Side-chain replacements in a nanobody against an L7Ae-family protein

A lysine on one of the target's helices was the most distinctive residue of the site: the nanobody met its charge with aspartates, and also packed against it and hydrogen-bonded to it. The target was a ribosomal protein L7Ae/L30e/S12e/Gadd45 domain-containing protein from Erysipelotrichaceae. All structures and binding effects described here were computed, and none was measured in an experiment.

Target sequence: MQDKVVNSIQMAIRAGKTIRGEGLIPSIINGSSKLVIYTSTIGNNSKKKILNKSKTAGIPAFELDELRFNSISNKAASAYGITDQGFAASLIEKLTSDKSTSADFNLSADTEKK

Starting nanobody: QVQLQESGGGLVQAGDSLRLSCAASGRTFGIVLRGWFRQAPGKEREFVAASAENTYYADSVKGRFTISRNNAKNTVYLQMNSLKPEDTAVYYCVADRVISPSLLRDPDFYDYWGQGTQVTVSS

Backbone model:
């Protein structure tokens, strides 16, 4: 398993730090969810609601490709709210880390020697 | 509230390079989508690049422009190589808390915009 995002979500599920289904939108509005992950095939009405409520509440929402999303669990779900600050922060870092392969120029040999 | 401030614009010759920077300040937690639009005189705002889990580019800049980010500094960069006169525009930094690959090219999707920095490429 090489998908660190999927693995992190699975760990949050096992730790009881996610919410889905009917409780999701209330959890966005009240701030219990710190990050929303939704599948790329989510219905348009549900997507619009997640996006609007997340923007209003000031919490991030991330669309995950259907194949990756479906690998999280074999149970039916279209979205997860991550309710733990630690899991959410770790996921946000994975979802926004610079992954560019810098073969496009070598103007500075000091960039990213890690 | 999130404030975006661009820097690094200027006047250059065709073939030159420039690096734009955009620092975010304010309530920056959860600003997961960062990007750039540009607007040439008499034209509509045009998508340039975006950074999320992946990077996305307009066809007109692929292979010449590179978006990158430093999350610790809340800063996104646009490295612009092999500049052409048609790259002349005001460049706007943009940001949002929501990532949707189908919507990230739409200027109306983004809640946060910088004031813009002028890039002029003379022949």
């Amino acid at each position: 398993m090489q998908d660190k995002v999927v693995n992190s979500i699975q760990m949050a599920i096992r730790a009881g730090k996610t919410i889905r289904g009917e409780g999701l939108i209330p959890s966005i509005i009240n701030g219990s969810s710190k990050l929303v992950i939704y599948t790329s095939t989510i219905g348009n009405n549900s997507k619009k609601k997640i996006l609007n409520k997340s923007k209003t509440a000031g919490i991030p929402a991330f669309e995950l490709d259907e194949l990756r999303f479906n690998s999280i669990s074999n149970k039916a779900a279209s979205a997860y709210g991550i309710t733990d600050q630690g899991f959410a922060a770790s996921l946000i870092e994975k979802l926004t880390s610079d992954k560019s392969t810098s073969a496009d120029f070598n103007l500075s040999a000091d960039t990213e020697k890690k | 509230q999130v404030q975006l401030q661009e820097s690094g614009g200027g006047l250059v010759q065709a073939g030159d390079s420039l690096r734009l920077s955009c620092a975010a300040s304010g309530r920056t937690f959860g600003i997961v989508l960062r990007g750039w639009f540009r607007q040439a005189p008499g034209k509509e705002r045009e998508f340039v690049a975006a950074s999320a889990e992946n990077t996305y580019y307009a066809d007109s800049v692929k292979g010449r422009f590179t978006i990158s980010r430093n999350n610790a500094k809340n800063t996104v960069y646009l490295q612009m190589n092999s500049l052409k006169p048609e790259d002349t525009a005001v460049y706007y930094c943009v940001a949002d808390r929501v990532i949707s690959p189908s919507l990230l090219r739409d200027p109306d999707f983004y809640d946060y915009w910088g004031q813009g920095t002028q890039v002029t490429v003379s022949s």

Numbering ran sequentially along each chain, without an antibody scheme. The lysine was target K55, and its salt-bridge partners were D96 and D111 in the binder's CDR3 loop. The same loop paired its backbone with the target strand from A61 to E63. In CDR1, binder F29 rested on target I92, while in CDR2, binder E53 formed a salt bridge with target R68. Each mutant was made from the current lead, initially this nanobody, and compared with it.

1. V98M and D111Y, both in CDR3, were together predicted to impair binding. Binder V98 had packed against target L51, K55 and A61, and methionine also reached S54. Tyrosine at 111 still touched target K55 but could not supply a salt bridge. The pose shifted, and that lysine also lost its salt bridge with binder D96 and its hydrogen bond to the backbone of binder F109. Lost charge pairing or added bulk could have been responsible.

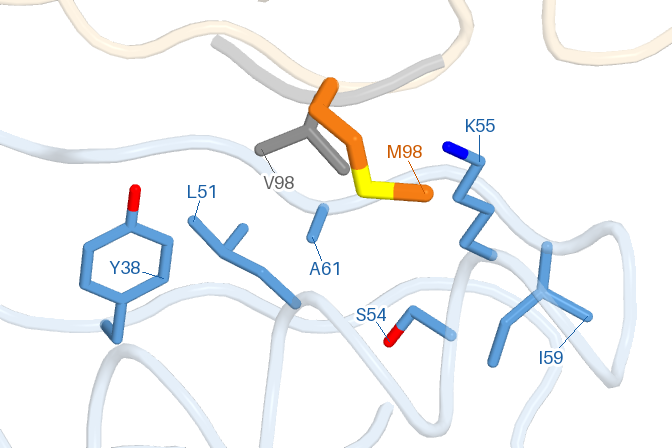
V98M beside target L51, S54, K55 and A61, with the old side chain gray, the new one orange and target residues blue. Each close-up shows one of several predicted models, with close polar atoms joined by dashes; the text counts only contacts that most of the models share.

2. With F29M in CDR1 and S100K in CDR3, predicted affinity decreased sharply. Binder F29 had lain against target I92, and binder S100 had hydrogen-bonded to target K47 and E63. The mutant could not be placed reliably on the target. A new lysine near target K47 may have been repelled, but its effect could not be separated from the loss of the aromatic ring.

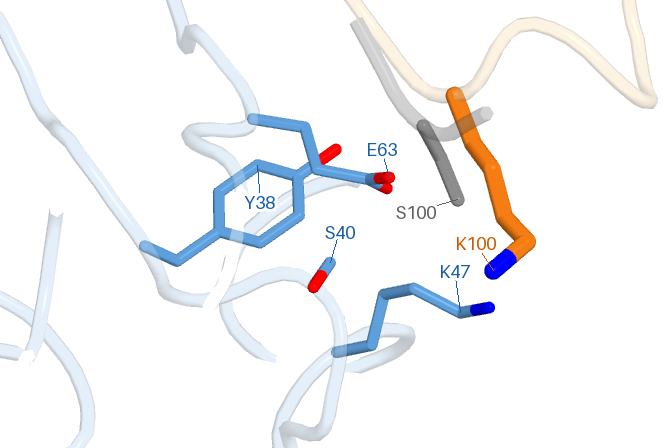
S100K among target Y38, S40, K47 and E63.

3. V98T alone was predicted to improve binding, and this mutant became the current lead. Threonine, which has valine's shape with a hydroxyl in place of a methyl, kept the packing against target L51, K55 and A61. The pose shifted: binder V32 moved from target P60 to F62, and binder N71 gained hydrogen bonds with target D98. A small polar group may have suited a spot bordered by lysine, although no hydrogen bond from the hydroxyl to the target appeared.

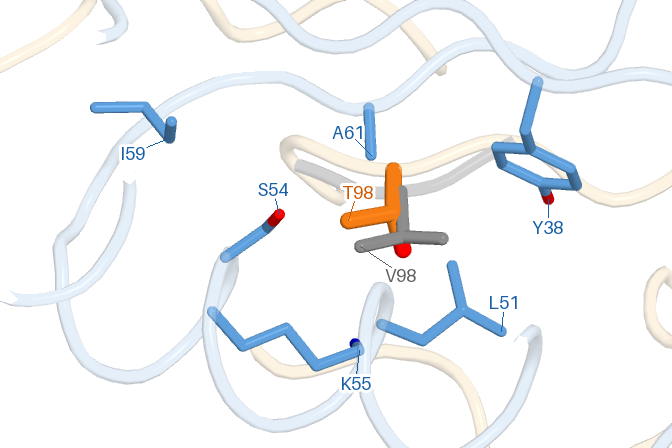
V98T with target L51, K55 and A61 nearby.

4. T98D was expected to hurt binding severely. Where threonine had fitted against target L51, K55 and A61, aspartate gave no dependable pose. Despite the nearby lysine, burying a carboxylate against leucine and alanine was probably too costly, since a charged group must shed water to enter such a place.

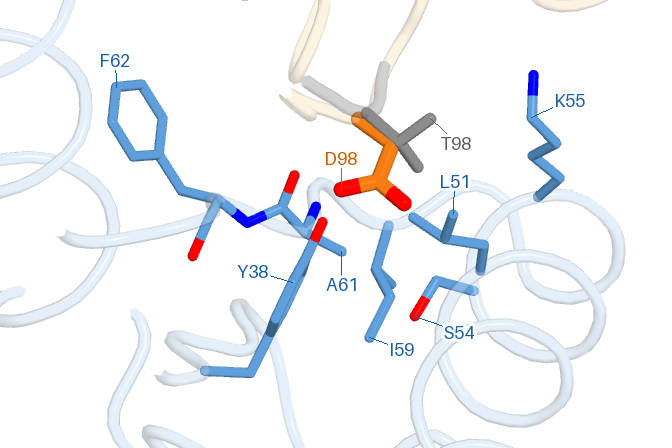
T98D laid onto the earlier design's pose, near target L51, K55 and A61.

5. Predicted affinity increased with Y57R in CDR2 and F109Y in CDR3, and both were carried forward. Binder Y57 had only grazed target N106, whereas arginine formed a salt bridge with target D104 and paired its backbone with target F105 and L107. Binder T55 also gained hydrogen bonds along this strand, to target A103, D104 and F105. Tyrosine at 109 kept the backbone hydrogen bond to target K55 and added packing against it. The new strand pairing offered a plausible explanation, though neither replacement was tested alone.

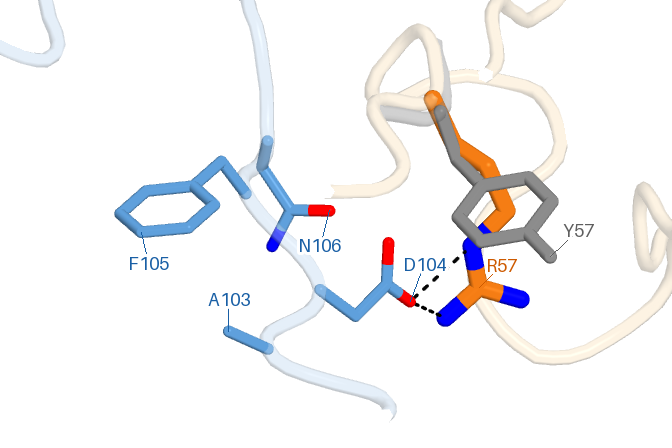
Y57R alongside target A103, D104, F105 and N106.

6. The neighbouring CDR3 replacements T98K and I99N were predicted to be very harmful. Binder T98 had occupied the spot between target L51, K55 and A61. Binder I99 had packed against target F62 while its backbone bonded to target Y38, A61 and E63. No trustworthy pose emerged for the mutant. A long positive side chain beside target K55, the loss of a hydrophobic partner for F62, or both may have disrupted this region.

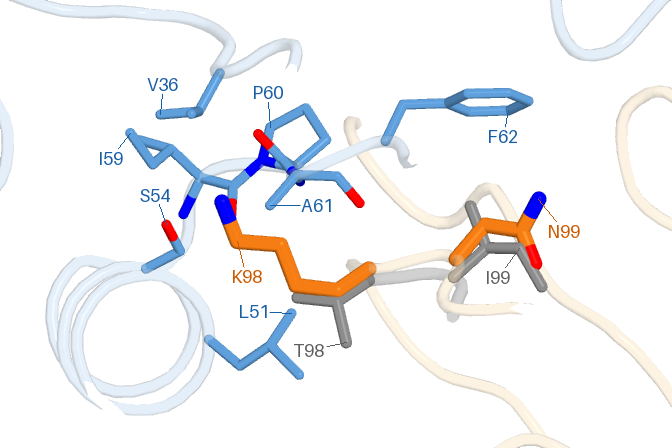
T98K and I99N laid onto the earlier design's pose, near target L51, A61 and F62.

7. Combining D96E and S100A in CDR3 brought a large decrease in predicted affinity. Glutamate at 96 preserved the salt bridge with target K55 and added packing. Alanine at 100 lacked the hydroxyl of serine, which had hydrogen-bonded to target K47 and E63, and it made only glancing contact. That loss seemed the likelier cause, although the longer acid could also have contributed.

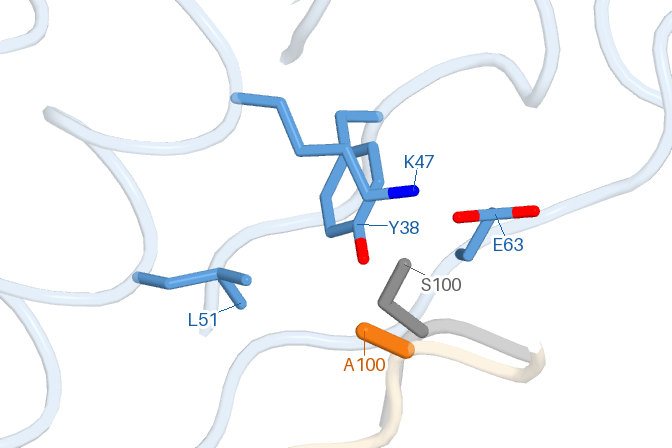
S100A surrounded by target Y38, K47, L51 and E63.

8. T98I was predicted to impair binding greatly. Isoleucine touched target L51, K55 and A61 just as threonine had, but binder V32 lost its contact with target F62, and binder R57 lost its backbone bond to target L107. The local contacts did not explain so large a change. One inference was that the bigger side chain nudged the nanobody out of its fit elsewhere.

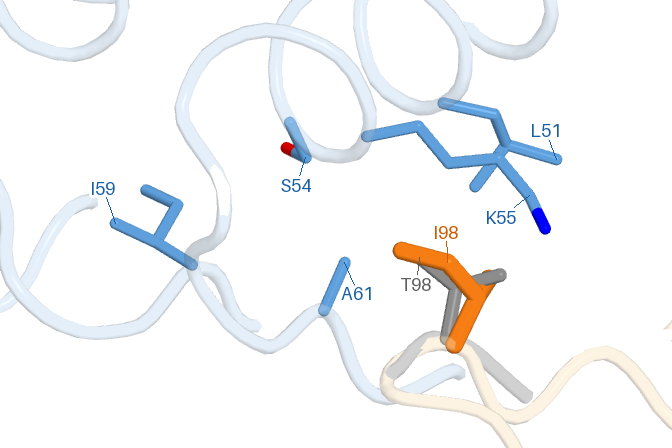
T98I next to target L51, S54, K55 and A61.

9. D59N, in CDR2, was predicted to be harmless but offered no gain, so the current lead stood. Aspartate had packed against target S108, while the neutral amide only brushed target N106, L107 and S108. Neither the charge nor that packing appeared to matter much.

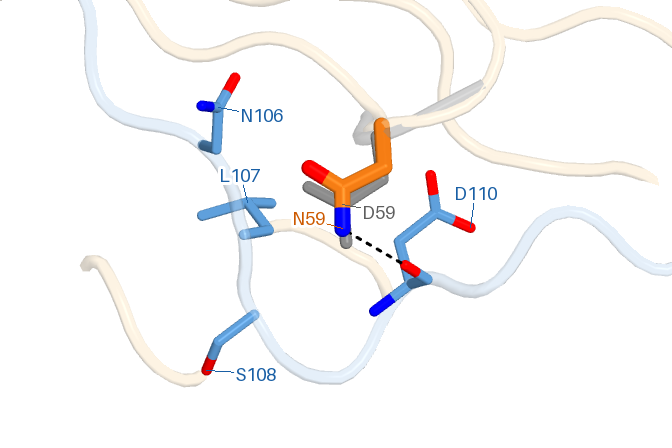
D59N near target N106, L107 and S108.

10. The CDR3 replacement I99F was expected to help, and it entered the current lead. Phenylalanine retained the backbone hydrogen bonds to target Y38, A61 and E63, as well as the packing against target F62, which binder E53 no longer touched. No new partner accounted for the improvement, but an aromatic ring may have covered the target's ring better than isoleucine had.

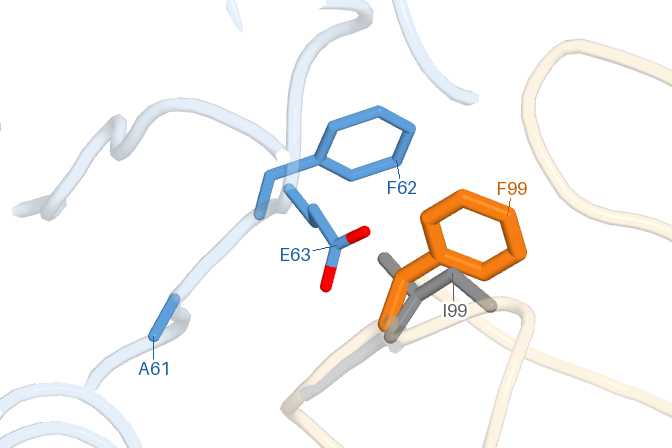
I99F against target A61, F62 and E63.

11. D59E left predicted affinity about the same and was not kept. The residue traded packing against target S108 for a backbone hydrogen bond with target L107, and binder R105 also stopped packing against S108. Together with the asparagine result, this suggested that position 59 tolerated modest changes in length or charge.

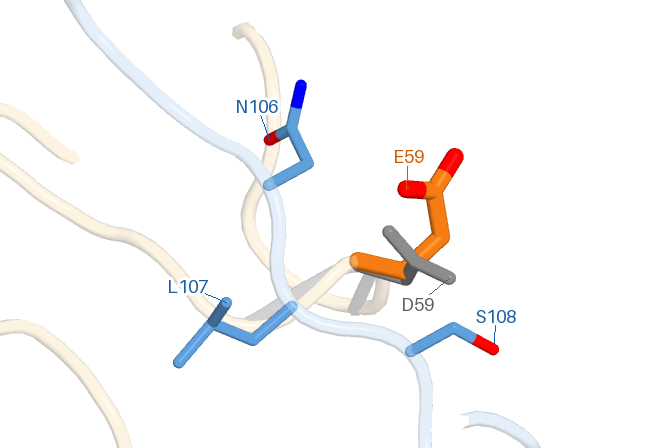
D59E beside target N106, L107 and S108.

12. Y109W, in CDR3, was expected neither to help nor to hurt, and tyrosine stayed. Tryptophan kept the backbone hydrogen bond to target K55 and packed against target L51 and K55. Meanwhile, packing was lost between binder T98 and target A61, and between binder R105 and target S108. The gains and losses may have cancelled.

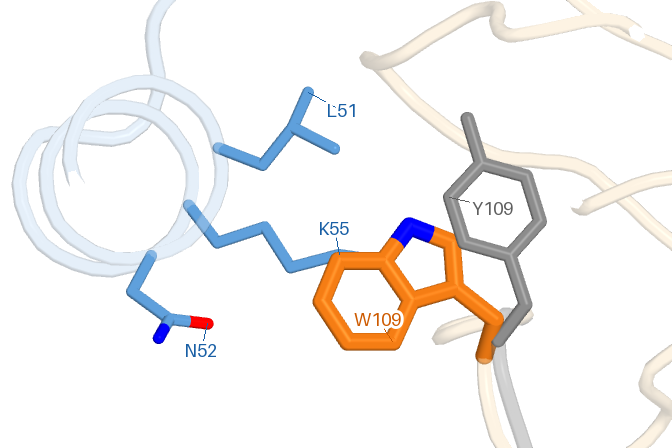
Y109W with target L51, N52 and K55.

13. Predicted affinity decreased with A52I in CDR2. Both alanine and isoleucine lay against target F62, but in the mutant, binder V32 lost contact with that ring and binder N54 with target A103. The branched side chain probably took up room that its neighbours needed, so added hydrophobic bulk was a poor trade even beside an aromatic residue.

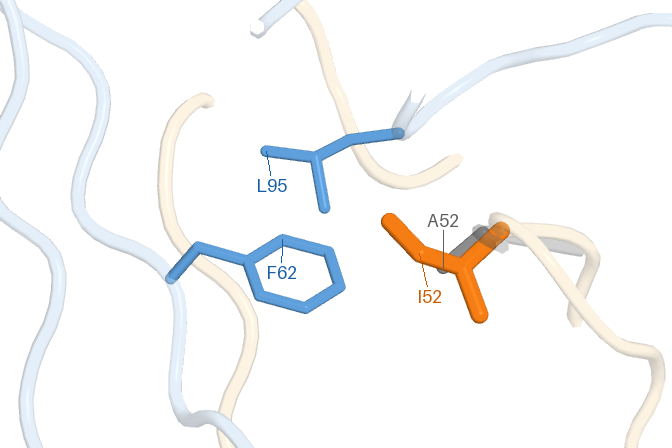
A52I close to target F62 and L95.

14. D96Q and R105K, both in CDR3, were together predicted to be neutral and were not carried forward. Glutamine gave up the salt bridge with target K55 and found no stable partner; binder T98 and Y109 also lost contacts with that lysine. At 105, lysine kept arginine's salt bridge with target E112, while its hydrogen bonds moved from the target backbone at L107 and S108 to S108 and A109. The salt bridge from position 96 thus seemed dispensable, unless the second replacement had compensated.

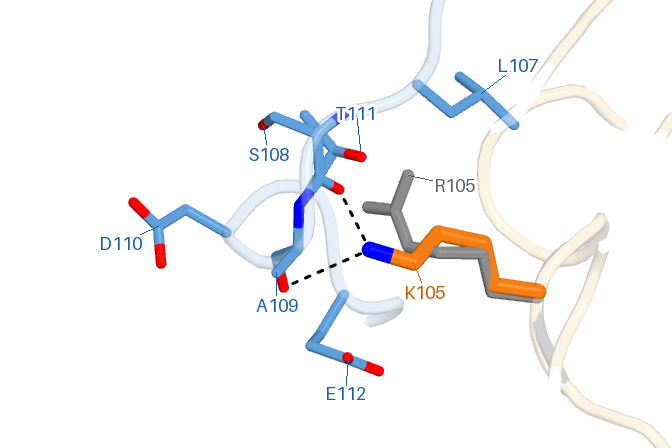
R105K along target L107, S108, A109 and E112.

15. F29L, in CDR1, was predicted to be highly harmful. Phenylalanine had rested on target A89 and I92, on the face of a helix, and with leucine the nanobody could no longer be positioned with confidence. Hydrophobic character alone was apparently insufficient without the broad, flat ring. The earlier mutant containing F29M agreed with this reading.

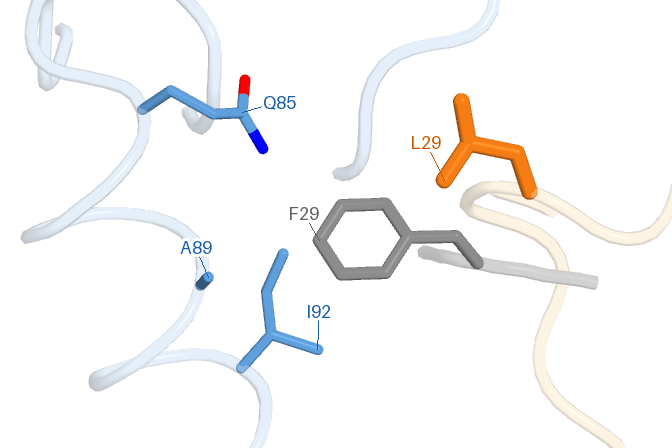
F29L laid onto the earlier design's pose, by target Q85, A89 and I92.

16. With E53Q and R57K in CDR2, predicted affinity hardly changed, and the current lead was retained. Glutamine replaced the salt bridge to target R68 with a hydrogen bond, kept the contacts with target L95 and added a backbone bond to target S102. Lysine preserved the salt bridge with target D104 and the backbone pairing with target F105 and L107. Both residues probably did much the same work as their predecessors.

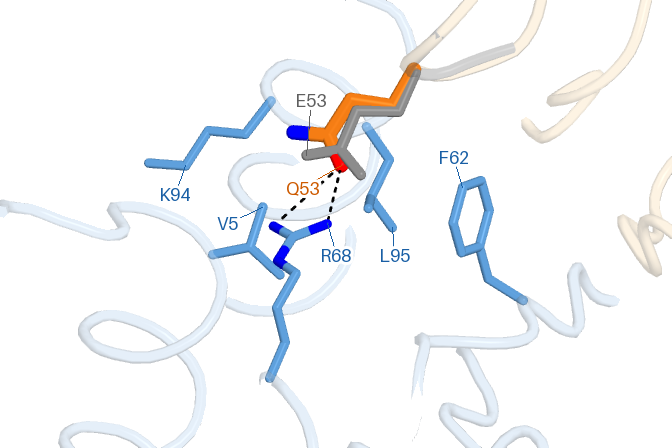
E53Q amid target F62, R68, K94 and L95.

The best design overall carried Y57R, V98T, I99F and F109Y, and it was predicted to bind far better than the starting nanobody, with a confidently modelled interface.

Final nanobody: QVQLQESGGGLVQAGDSLRLSCAASGRTFGIVLRGWFRQAPGKEREFVAASAENTYRADSVKGRFTISRNNAKNTVYLQMNSLKPEDTAVYYCVADRTFSPSLLRDPDYYDYWGQGTQVTVSS

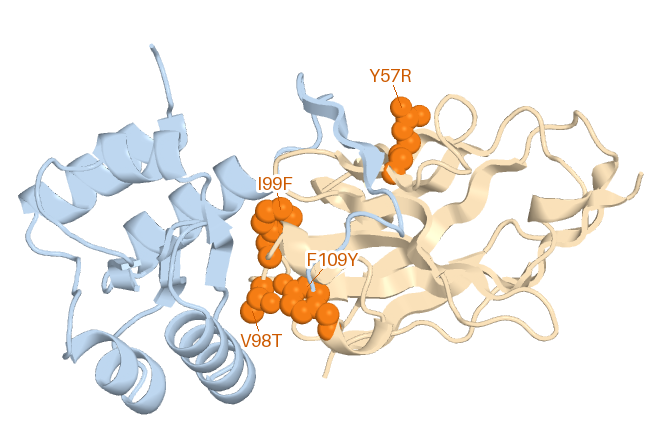
The whole final complex, with the target pale blue, the binder pale orange and the side chains that differ from the start as orange spheres.

For this target, the predictions favored a CDR3 paired along the target strand from A61 to E63, with closely fitted side chains. Binder position 98 did best with small, neutral, polar threonine; valine was poorer, and isoleucine and aspartate were far poorer. Phenylalanine was preferred at 99, against target F62. Serine at 100, between target K47 and E63, seemed worth keeping, although it was only ever replaced alongside another residue. Around target K55, the best design had aspartates at binder positions 96 and 111, of which 96 appeared negotiable, and tyrosine at 109, where tryptophan served about equally well.

Beyond CDR3, the predictions favored phenylalanine at binder position 29 against target A89 and I92, and a CDR2 paired with the target strand around F105, with arginine or lysine at 57 facing target D104. Binder positions 53, 59 and 105 accepted conservative replacements in the combinations tried. The changes to avoid were charge or extra bulk at 98, a bulky branched residue at 52, loss of the ring at 29 and, less certainly, loss of the hydroxyl at 100 or the acid at 111.